Fitting an antibody to a charged patch on an ArsR family regulator

A protein surface rich in charged and polar side chains is already well served by water. To bind it, an antibody has to replace that water with suitable partners, pairing acids with bases while finding some nonpolar surface to cover. That is the problem posed by this mostly helical site on a DNA-binding transcriptional regulator of the ArsR family, from Thermomonosporaceae. The structures here are computed models, so every effect on binding is a prediction rather than a measurement.

The target sequence: MPDQATGGPREAAQLGCGAAVEPPSEKLREFLKGLASEQRQQMLELFAGGVELTVGTVAERLGIGQSNASQQLALLRRGGLLTSRKDGKQVRYRVDTLAVERSLTELQNYLRTCCPPSDTGDG

The starting antibody Fv: VH: QVQLQQPGAELVKPGASVRLSCKASGYNALYYRIYWVRQRPGQGLQSIGGIFPKFEITNFNERFKTKATLTVDKSSSIAYLQLNSLTSEDSAVYYCTRYHEDYTADDRSYWGQGTLVTVSA VL: DIQMTQTTSSLSASLGDRVTISCRASQDVNDILNWYQQKPDGTVKLLIYYADDLASGVSSRFSGSGSGTDYSLTIKNLEQEDIATYFCQQKYSGSKTFGGGTKLEIK

Predicted starting complex, target first:
């Protein structure tokens, strides 16, 4: 078995040139957690077209309880997919388009750094 | 104007099945859940369940979980309630309804006229 | 499922009276409670939503109150058109359970 004189640190450095990948930010991790549910994906689709919806309307349309809807919407907000504002007795949610765009950009950059496309030389 | 149209009556035999229709018009029916409610003679309102047409997501009150099936024809905006293994206890008026959505410009509740189902030998 | 109880099944009152109809939930429904009127011909109309908010086109003679598990509908200055059965409904859970109804008669 070769000892410490063989290609350990020097060979790792040569193979890993530029391979130090920044871990995903906490915001990116919460974004991915927010999307990691079929229910939350369907819930997000209710906001298509930039509409604002209350917790009550989301619960009504999906046929789920108010408490469940509130918890799921909070996960989407924590992930930066939705933002909210208080409107009298109700909290209104809408897509946070700027936060979503930032998360998508960060995700793309992370994956390209971690897992670059094949080198086909095509472009 | 929002309308939910139901046929007036159905006469069926015990043990049979029936499929009740609810035609939605005057709004984008894909984005509003349709609920079904029954009322036996002299009795109160009983929730059966509902369907969200866009995703075809259903829910049922426990009593109706094996008795009822909910479907929708998205292209015609018709919701269907199928009731199986009918008995005299299923004789009732069956309503479809679109409940109000809080704090919207249209906060009304919309109800069909109801279909009278009579289960008789 | 959340049970909704209206202990008074029928109630008689005179024109001009003030009446109160009670509804109790088996658990806290967080004010997500509606009141409906069903006329003798079977037509159903929303009166009150979110415990105390008056629905569009409904007379201000109707009002809702309560919180937690205990809710009430109040009708002031009773009129002949108020002959109906009144139902509470919780929308807090997906089961959307109705109370048994309170039939109001005018004597």
């Amino acid at each position: 078995m070769p000892d410490q004189a063989t290609g350990g640190p020097r060979e790792a450095a040569q193979l890993g040139c530029g391979a130090a990948v920044e871990p995903p930010s906490e915001k990116l991790r919460e974004f991915l957690k927010g999307l990691a549910s079929e229910q939350r994906q369907q819930m997000l689709e209710l906001f298509a077209g930039g509409v604002e919806l209350t917790v009550g309307t989301v619960a009504e349309r999906l046929g789920i309880g108010q408490s469940n809807a509130s918890q799921q919407l909070a996960l989407l907000r924590r992930g930066g997919l939705l933002t909210s504002r208080k409107d009298g007795k109700q909290v209104r949610y809408r897509v946070d388009t700027l936060a979503v765009e930032r998360s998508l950009t960060e995700l793309q950059n992370y994956l390209r750094t971690c897992c670059p496309p094949s080198d086909t030389g095509d472009g | 104007q929002v309308q939910l149209q139901q046929p007036g009556a159905e006469l069926v035999k015990p043990g049979a099945s029936v499929r009740l229709s609810c035609k939605a018009s005057g709004y984008n029916a894909l984005y509003y859940r349709i609920y079904w409610v029954r009322q036996r003679p002299g009795q109160g309102l009983q929730s059966i369940g509902g369907i969200f047409p866009k995703f075809e997501i259903t829910n049922f009150n426990e009593r109706f979980k094996t008795k009822a099936t909910l479907t929708v024809d998205k292209s015609s905006s018709i919701a269907y309630l199928q009731l199986n293994s009918l008995t005299s206890e299923d004789s009732a008026v069956y309503y479809c309804t679109r409940y109000h959505e809080d704090y919207t410009a249209d906060d009304r509740s919309y109800w069909g006229q109801g279909t009278l189902v009579t289960v008789s030998a | 499922d959340i049970q909704m109880t209206q202990t008074t099944s029928s109630l008689s009152a005179s024109l001009g009276d003030r009446v109160t109809i009670s509804c109790r939930a088996s658990q806290d429904v967080n004010d997500i409670l509606n009141w409906y009127q069903q006329k003798p011909d079977g037509t159903v109309k929303l009166l009150i939503y979110y415990a105390d908010d008056l629905a569009s086109g409904v007379s201000s003679r109707f009002s809702g109150s309560g919180s937690g598990t205990d809710y009430s509908l109040t009708i002031k200055n009773l009129e002949q058109e108020d002959i109906a059965t009144y139902f509470c409904q919780q929308k807090y859970s997906g089961s959307k359970t109705f109370g048994g109804g309170t039939k109001l008669e005018i004597k």

Residues are numbered sequentially along each chain, not by an antibody numbering scheme. Each trial modifies the baseline, meaning the best design so far, and is compared with it.

The first trial is light-chain Y50R, in CDR-L2, where the tyrosine only grazes target K89 and Q90. Predicted binding is essentially unchanged, and the baseline keeps its tyrosine. The arginine brushes Q90 alone, so one marginal contact seems to have been traded for another.

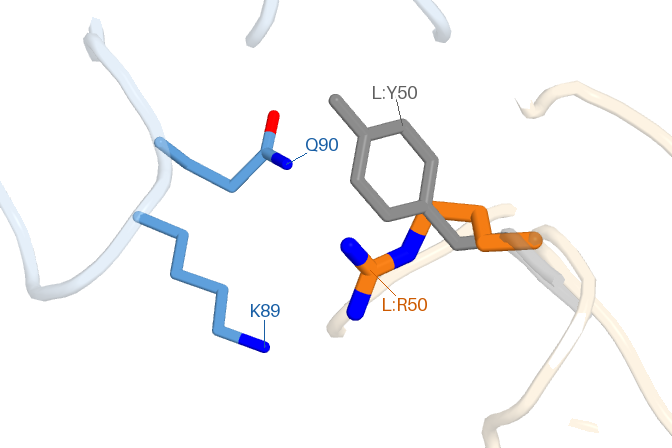
Light-chain Y50R near target K89 and Q90, with the old side chain in gray, the new one in orange and target residues in blue. In every panel, a dashed line is a polar contact in that particular model; the description keeps to bonds found in a majority of the models.

Trial 2 makes heavy-chain P53L, replacing a CDR-H2 proline that has no lasting contact with the target. The substitution is superior by the score and enters the baseline. Leucine makes no steady contact either, so contacts do not explain the gain. Removing proline's backbone constraint may let the neighboring loop residues settle better.

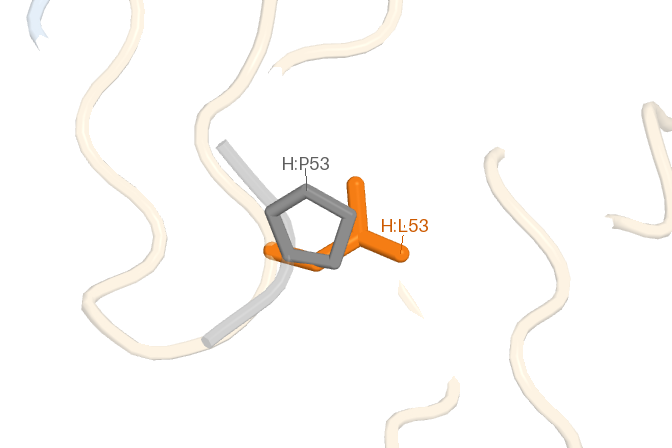
Heavy-chain P53L, with no target residue close enough to draw.

Trial 3 combines heavy-chain F52Y + T104D. The phenylalanine, in CDR-H2, rests against target L46 and R61, while the CDR-H3 threonine has no steady partner. The result is a large predicted loss, and the pair is dropped. No reliable bound arrangement emerges. A hydroxyl pushed toward a leucine could be costly, but so could a new charge in CDR-H3, and the trial cannot separate them.

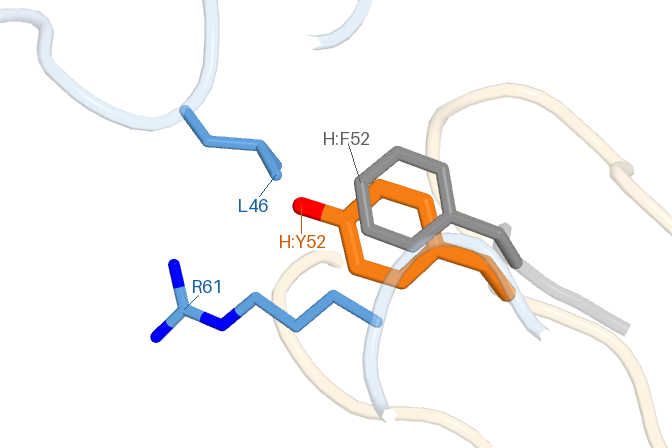
Heavy-chain F52Y beside target L46 and R61.

Trial 4 pairs heavy-chain R33L + light-chain D52T. The CDR-H1 arginine lies along target R61, L62 and G63 and hydrogen-bonds to the backbone of R61 and L62. The CDR-L2 aspartate forms a salt bridge with target K89. The calculation strongly disfavors this variant, and the baseline stands. The model cannot place the antibody with confidence. Leucine cannot donate arginine's hydrogen bonds and threonine lacks aspartate's charge, so either change might be responsible.

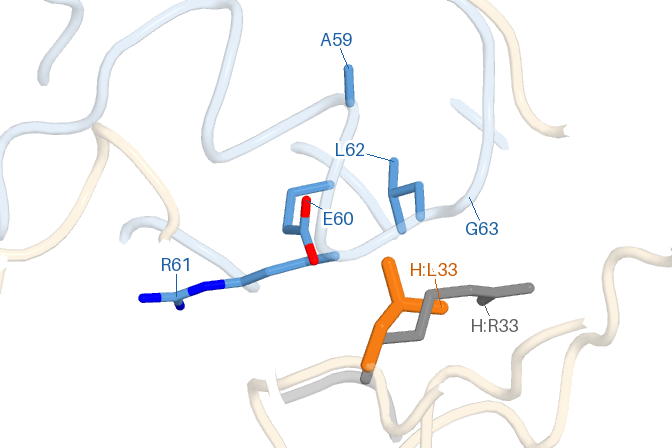
Heavy-chain R33L laid onto the earlier design's pose, beside target residues A59 through G63.

Trial 5 tests heavy-chain F52W alone, again replacing the ring that sits against target L46 and R61. It is expected to hurt a great deal and is set aside. With no trustworthy pose to inspect, the reason is a guess, but both tryptophan and tyrosine add bulk and a polar group to a spot that may fit phenylalanine closely.

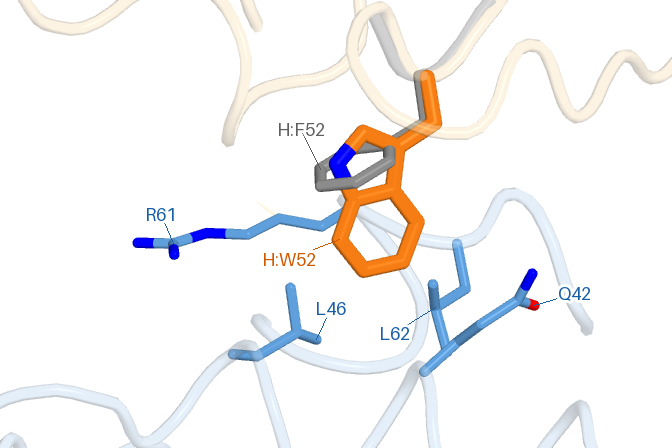
Heavy-chain F52W laid onto the earlier design's pose, among target Q42, L46, R61 and L62.

In trial 6, light-chain S93Y replaces a CDR-L3 serine that just reaches target G65. Predicted binding is sharply reduced, so serine stays. The modeled complex becomes uncertain. Because glycine has no side chain, the serine is approaching the target's backbone, and there may be no room for an aromatic ring.

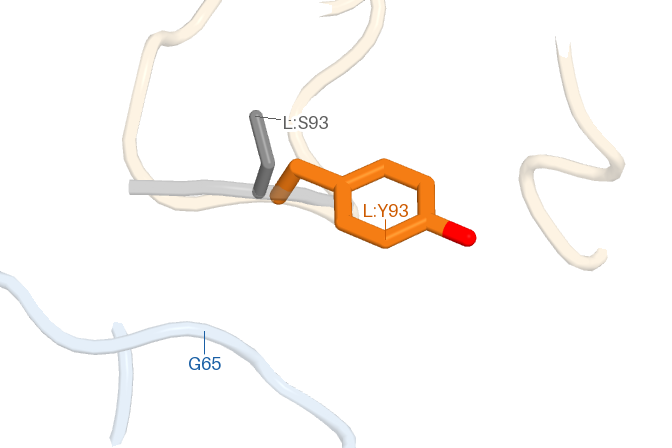
Light-chain S93Y next to target G65.

Trial 7 is heavy-chain Y31E, at a CDR-H1 residue whose backbone hydrogen-bonds to target R61. The variant is far inferior by the score and is not kept. It yields no dependable pose. Glutamate could in principle make the same backbone bond, which points to the side chain: the lost ring may have supported the loop, or the new charge may be repelled by nearby target E45.

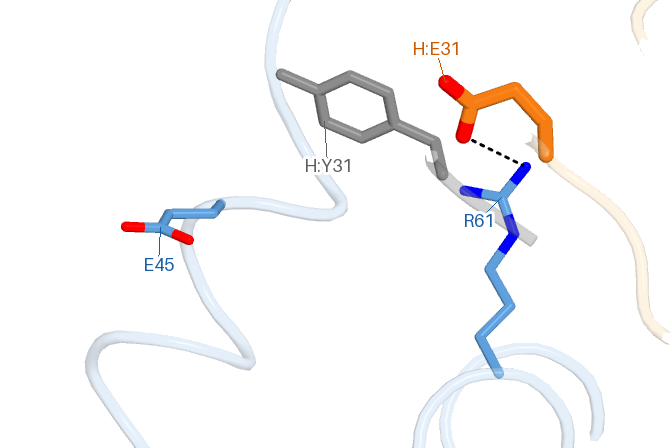
Heavy-chain Y31E near target E45 and R61.

Trial 8 moves one residue along to heavy-chain Y32T, where the tyrosine leans on target R61. This is a predicted loss, and the baseline is retained. Threonine makes no steady contact, probably because it is too short to cover the arginine as a flat ring can. Other contacts shift as well. Light-chain K96 gains a salt bridge with target E60, but heavy-chain Y35 loses its hydrogen bond to that residue's backbone, and heavy-chain F55 leaves target Q42.

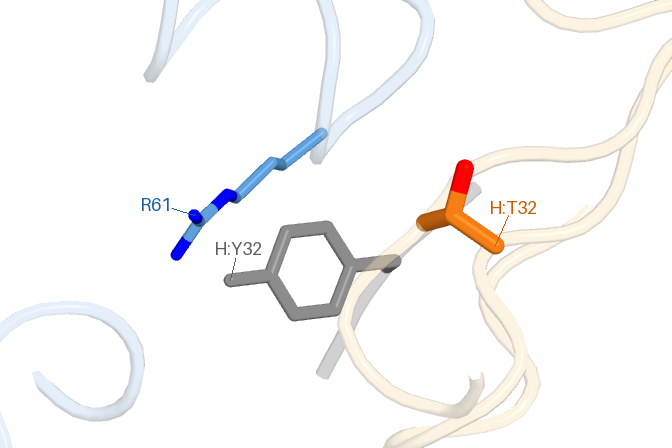
Heavy-chain Y32T beside target R61.

Trial 9 makes light-chain K91N, replacing a CDR-L3 lysine that forms a salt bridge with target E60. The calculation disfavors it, so it is not carried forward. Asparagine finds no steady partner, and heavy-chain Y99 also loses touch with E60, although heavy-chain R33 now rests against it. The likely cost is giving up a charge pair with too little in return.

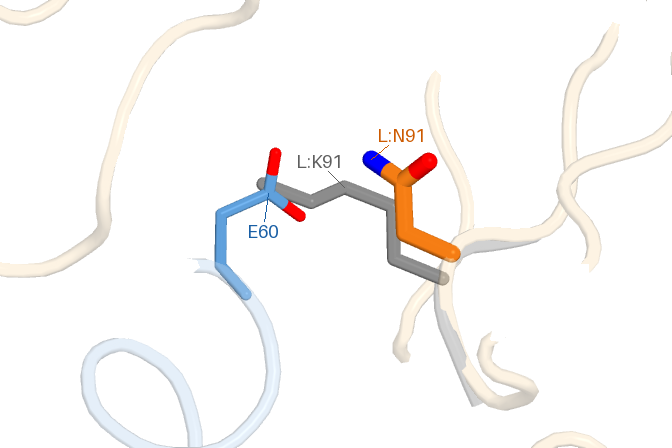
Light-chain K91N beside target E60.

Trial 10 combines light-chain I32Y + K91S. The CDR-L1 isoleucine sits against target Q66, and the lysine is the same one that pairs with target E60. Predicted binding is improved, and both substitutions join the baseline. The tyrosine keeps the packing against Q66 and adds a hydrogen bond, while the serine's backbone also bonds to Q66. Heavy-chain Y35 and Y99 lose their hold on E60, but light-chain K96 takes over the salt bridge. Unlike in trial 9, the departing lysine appears to be compensated, though neither substitution can be credited alone.

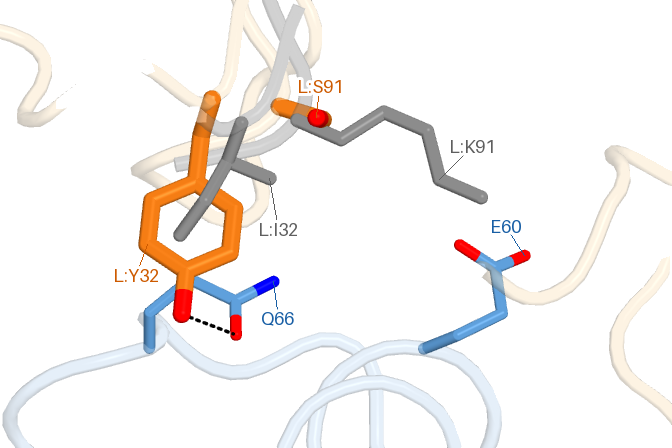
Light-chain I32Y + K91S with target E60 and Q66.

Trial 11 is heavy-chain Y35T, at the end of CDR-H1, where the tyrosine now only skims target E60 and G63. The substitution is expected to help and becomes part of the baseline. Threonine has no steady target contact of its own, but heavy-chain Y99 returns to E60, while heavy-chain Y103 gives up a contact with target K89. Trimming a bulky, underused ring may give its neighbors room to fit.

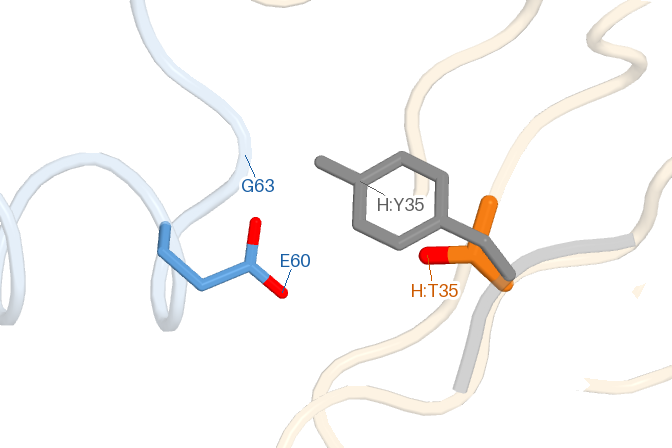
Heavy-chain Y35T near target E60 and G63.

In trial 12, heavy-chain K54G replaces a CDR-H2 lysine that forms a salt bridge with target E45 in the current baseline. A large predicted loss follows, and the lysine is kept. Glycine makes no steady contact, and the surrounding interface rearranges: heavy-chain Y32 and R33 stop packing against target R61, and heavy-chain F55 leaves target Q42 and picks up L46. The missing charge pair and a more flexible loop could both contribute.

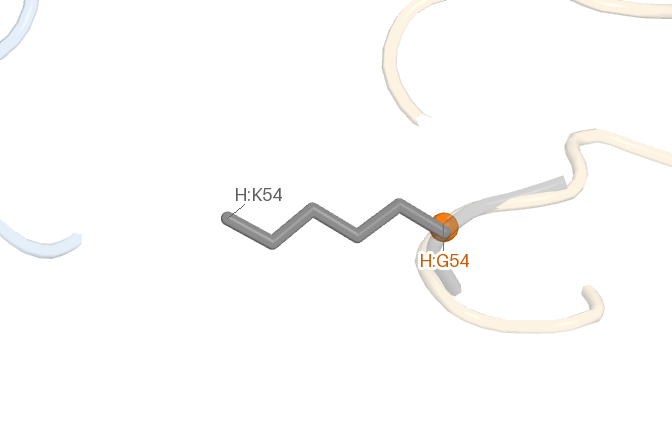
Heavy-chain K54G, with the old binder laid onto the new pose and no target residue close enough to draw.

Trial 13 makes heavy-chain F55R, replacing a CDR-H2 ring that lies across target Q42 and E45. The calculation strongly disfavors it, leaving the baseline as it is. No convincing complex is found. Although arginine might look like a natural partner for E45, heavy-chain K54 already fills that role, and this position probably needs the ring's broad nonpolar face more than another positive charge.

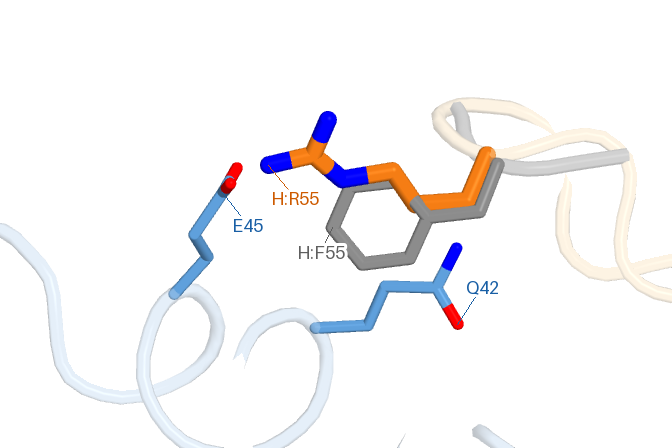
Heavy-chain F55R laid onto the earlier design's pose, beside target Q42 and E45.

Trial 14 joins heavy-chain R33V + D106P. The arginine runs along target E60, R61 and G63 and hydrogen-bonds to the R61 backbone, while the CDR-H3 aspartate has no steady target contact. Predicted binding is greatly reduced, and neither substitution is adopted. The antibody's placement is again uncertain. Both variants with a nonpolar residue in place of heavy-chain R33 fare badly, suggesting that its reach and hydrogen bonding matter. Each carries a second change, however, and here proline could distort CDR-H3.

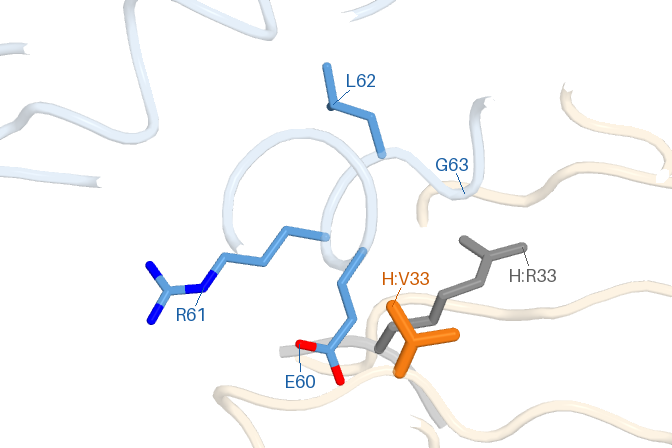
Heavy-chain R33V beside target E60, R61, L62 and G63.

The best design overall is the one from trial 11, carrying heavy-chain P53L + Y35T and light-chain I32Y + K91S. It is far superior to the start by the score, and its interface is modeled with confidence.

Its sequence: VH: QVQLQQPGAELVKPGASVRLSCKASGYNALYYRITWVRQRPGQGLQSIGGIFLKFEITNFNERFKTKATLTVDKSSSIAYLQLNSLTSEDSAVYYCTRYHEDYTADDRSYWGQGTLVTVSA VL: DIQMTQTTSSLSASLGDRVTISCRASQDVNDYLNWYQQKPDGTVKLLIYYADDLASGVSSRFSGSGSGTDYSLTIKNLEQEDIATYFCQQSYSGSKTFGGGTKLEIK

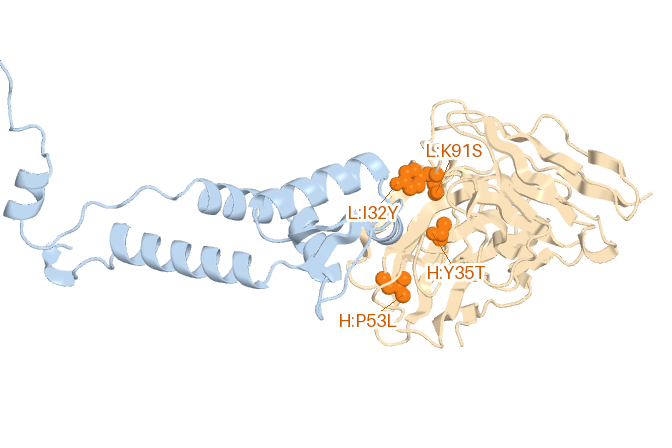
The whole final complex, with the target in pale blue, the antibody in pale orange and side chains that differ from the start as orange spheres.

The predictions favor a binder that surrounds target R61, with aromatic rings at heavy-chain Y32 and F52, a long hydrogen-bond donor at heavy-chain R33 and an acid at heavy-chain E101. Next door, target Q42 and E45 suit the ring of heavy-chain F55, with heavy-chain K54 supplying a positive charge for E45. Target Q66 is well served by light-chain Y32 and the backbones of light-chain S91 and Y92. Target E60 pairs with light-chain K96, target K89 with light-chain D52 and D53, and target Q90 and R92 meet heavy-chain Y103. Several of these roles, including those of heavy-chain E101 and Y103, rest on modeled contacts alone.

Away from direct contact, the predictions prefer leucine to proline at heavy-chain 53 and, in the later baseline, threonine to tyrosine at heavy-chain 35. They argue against enlarging heavy-chain F52 or light-chain S93, shrinking heavy-chain Y32, swapping the rings of heavy-chain Y31 or F55 for charged side chains, and removing a salt bridge with nothing to take its place.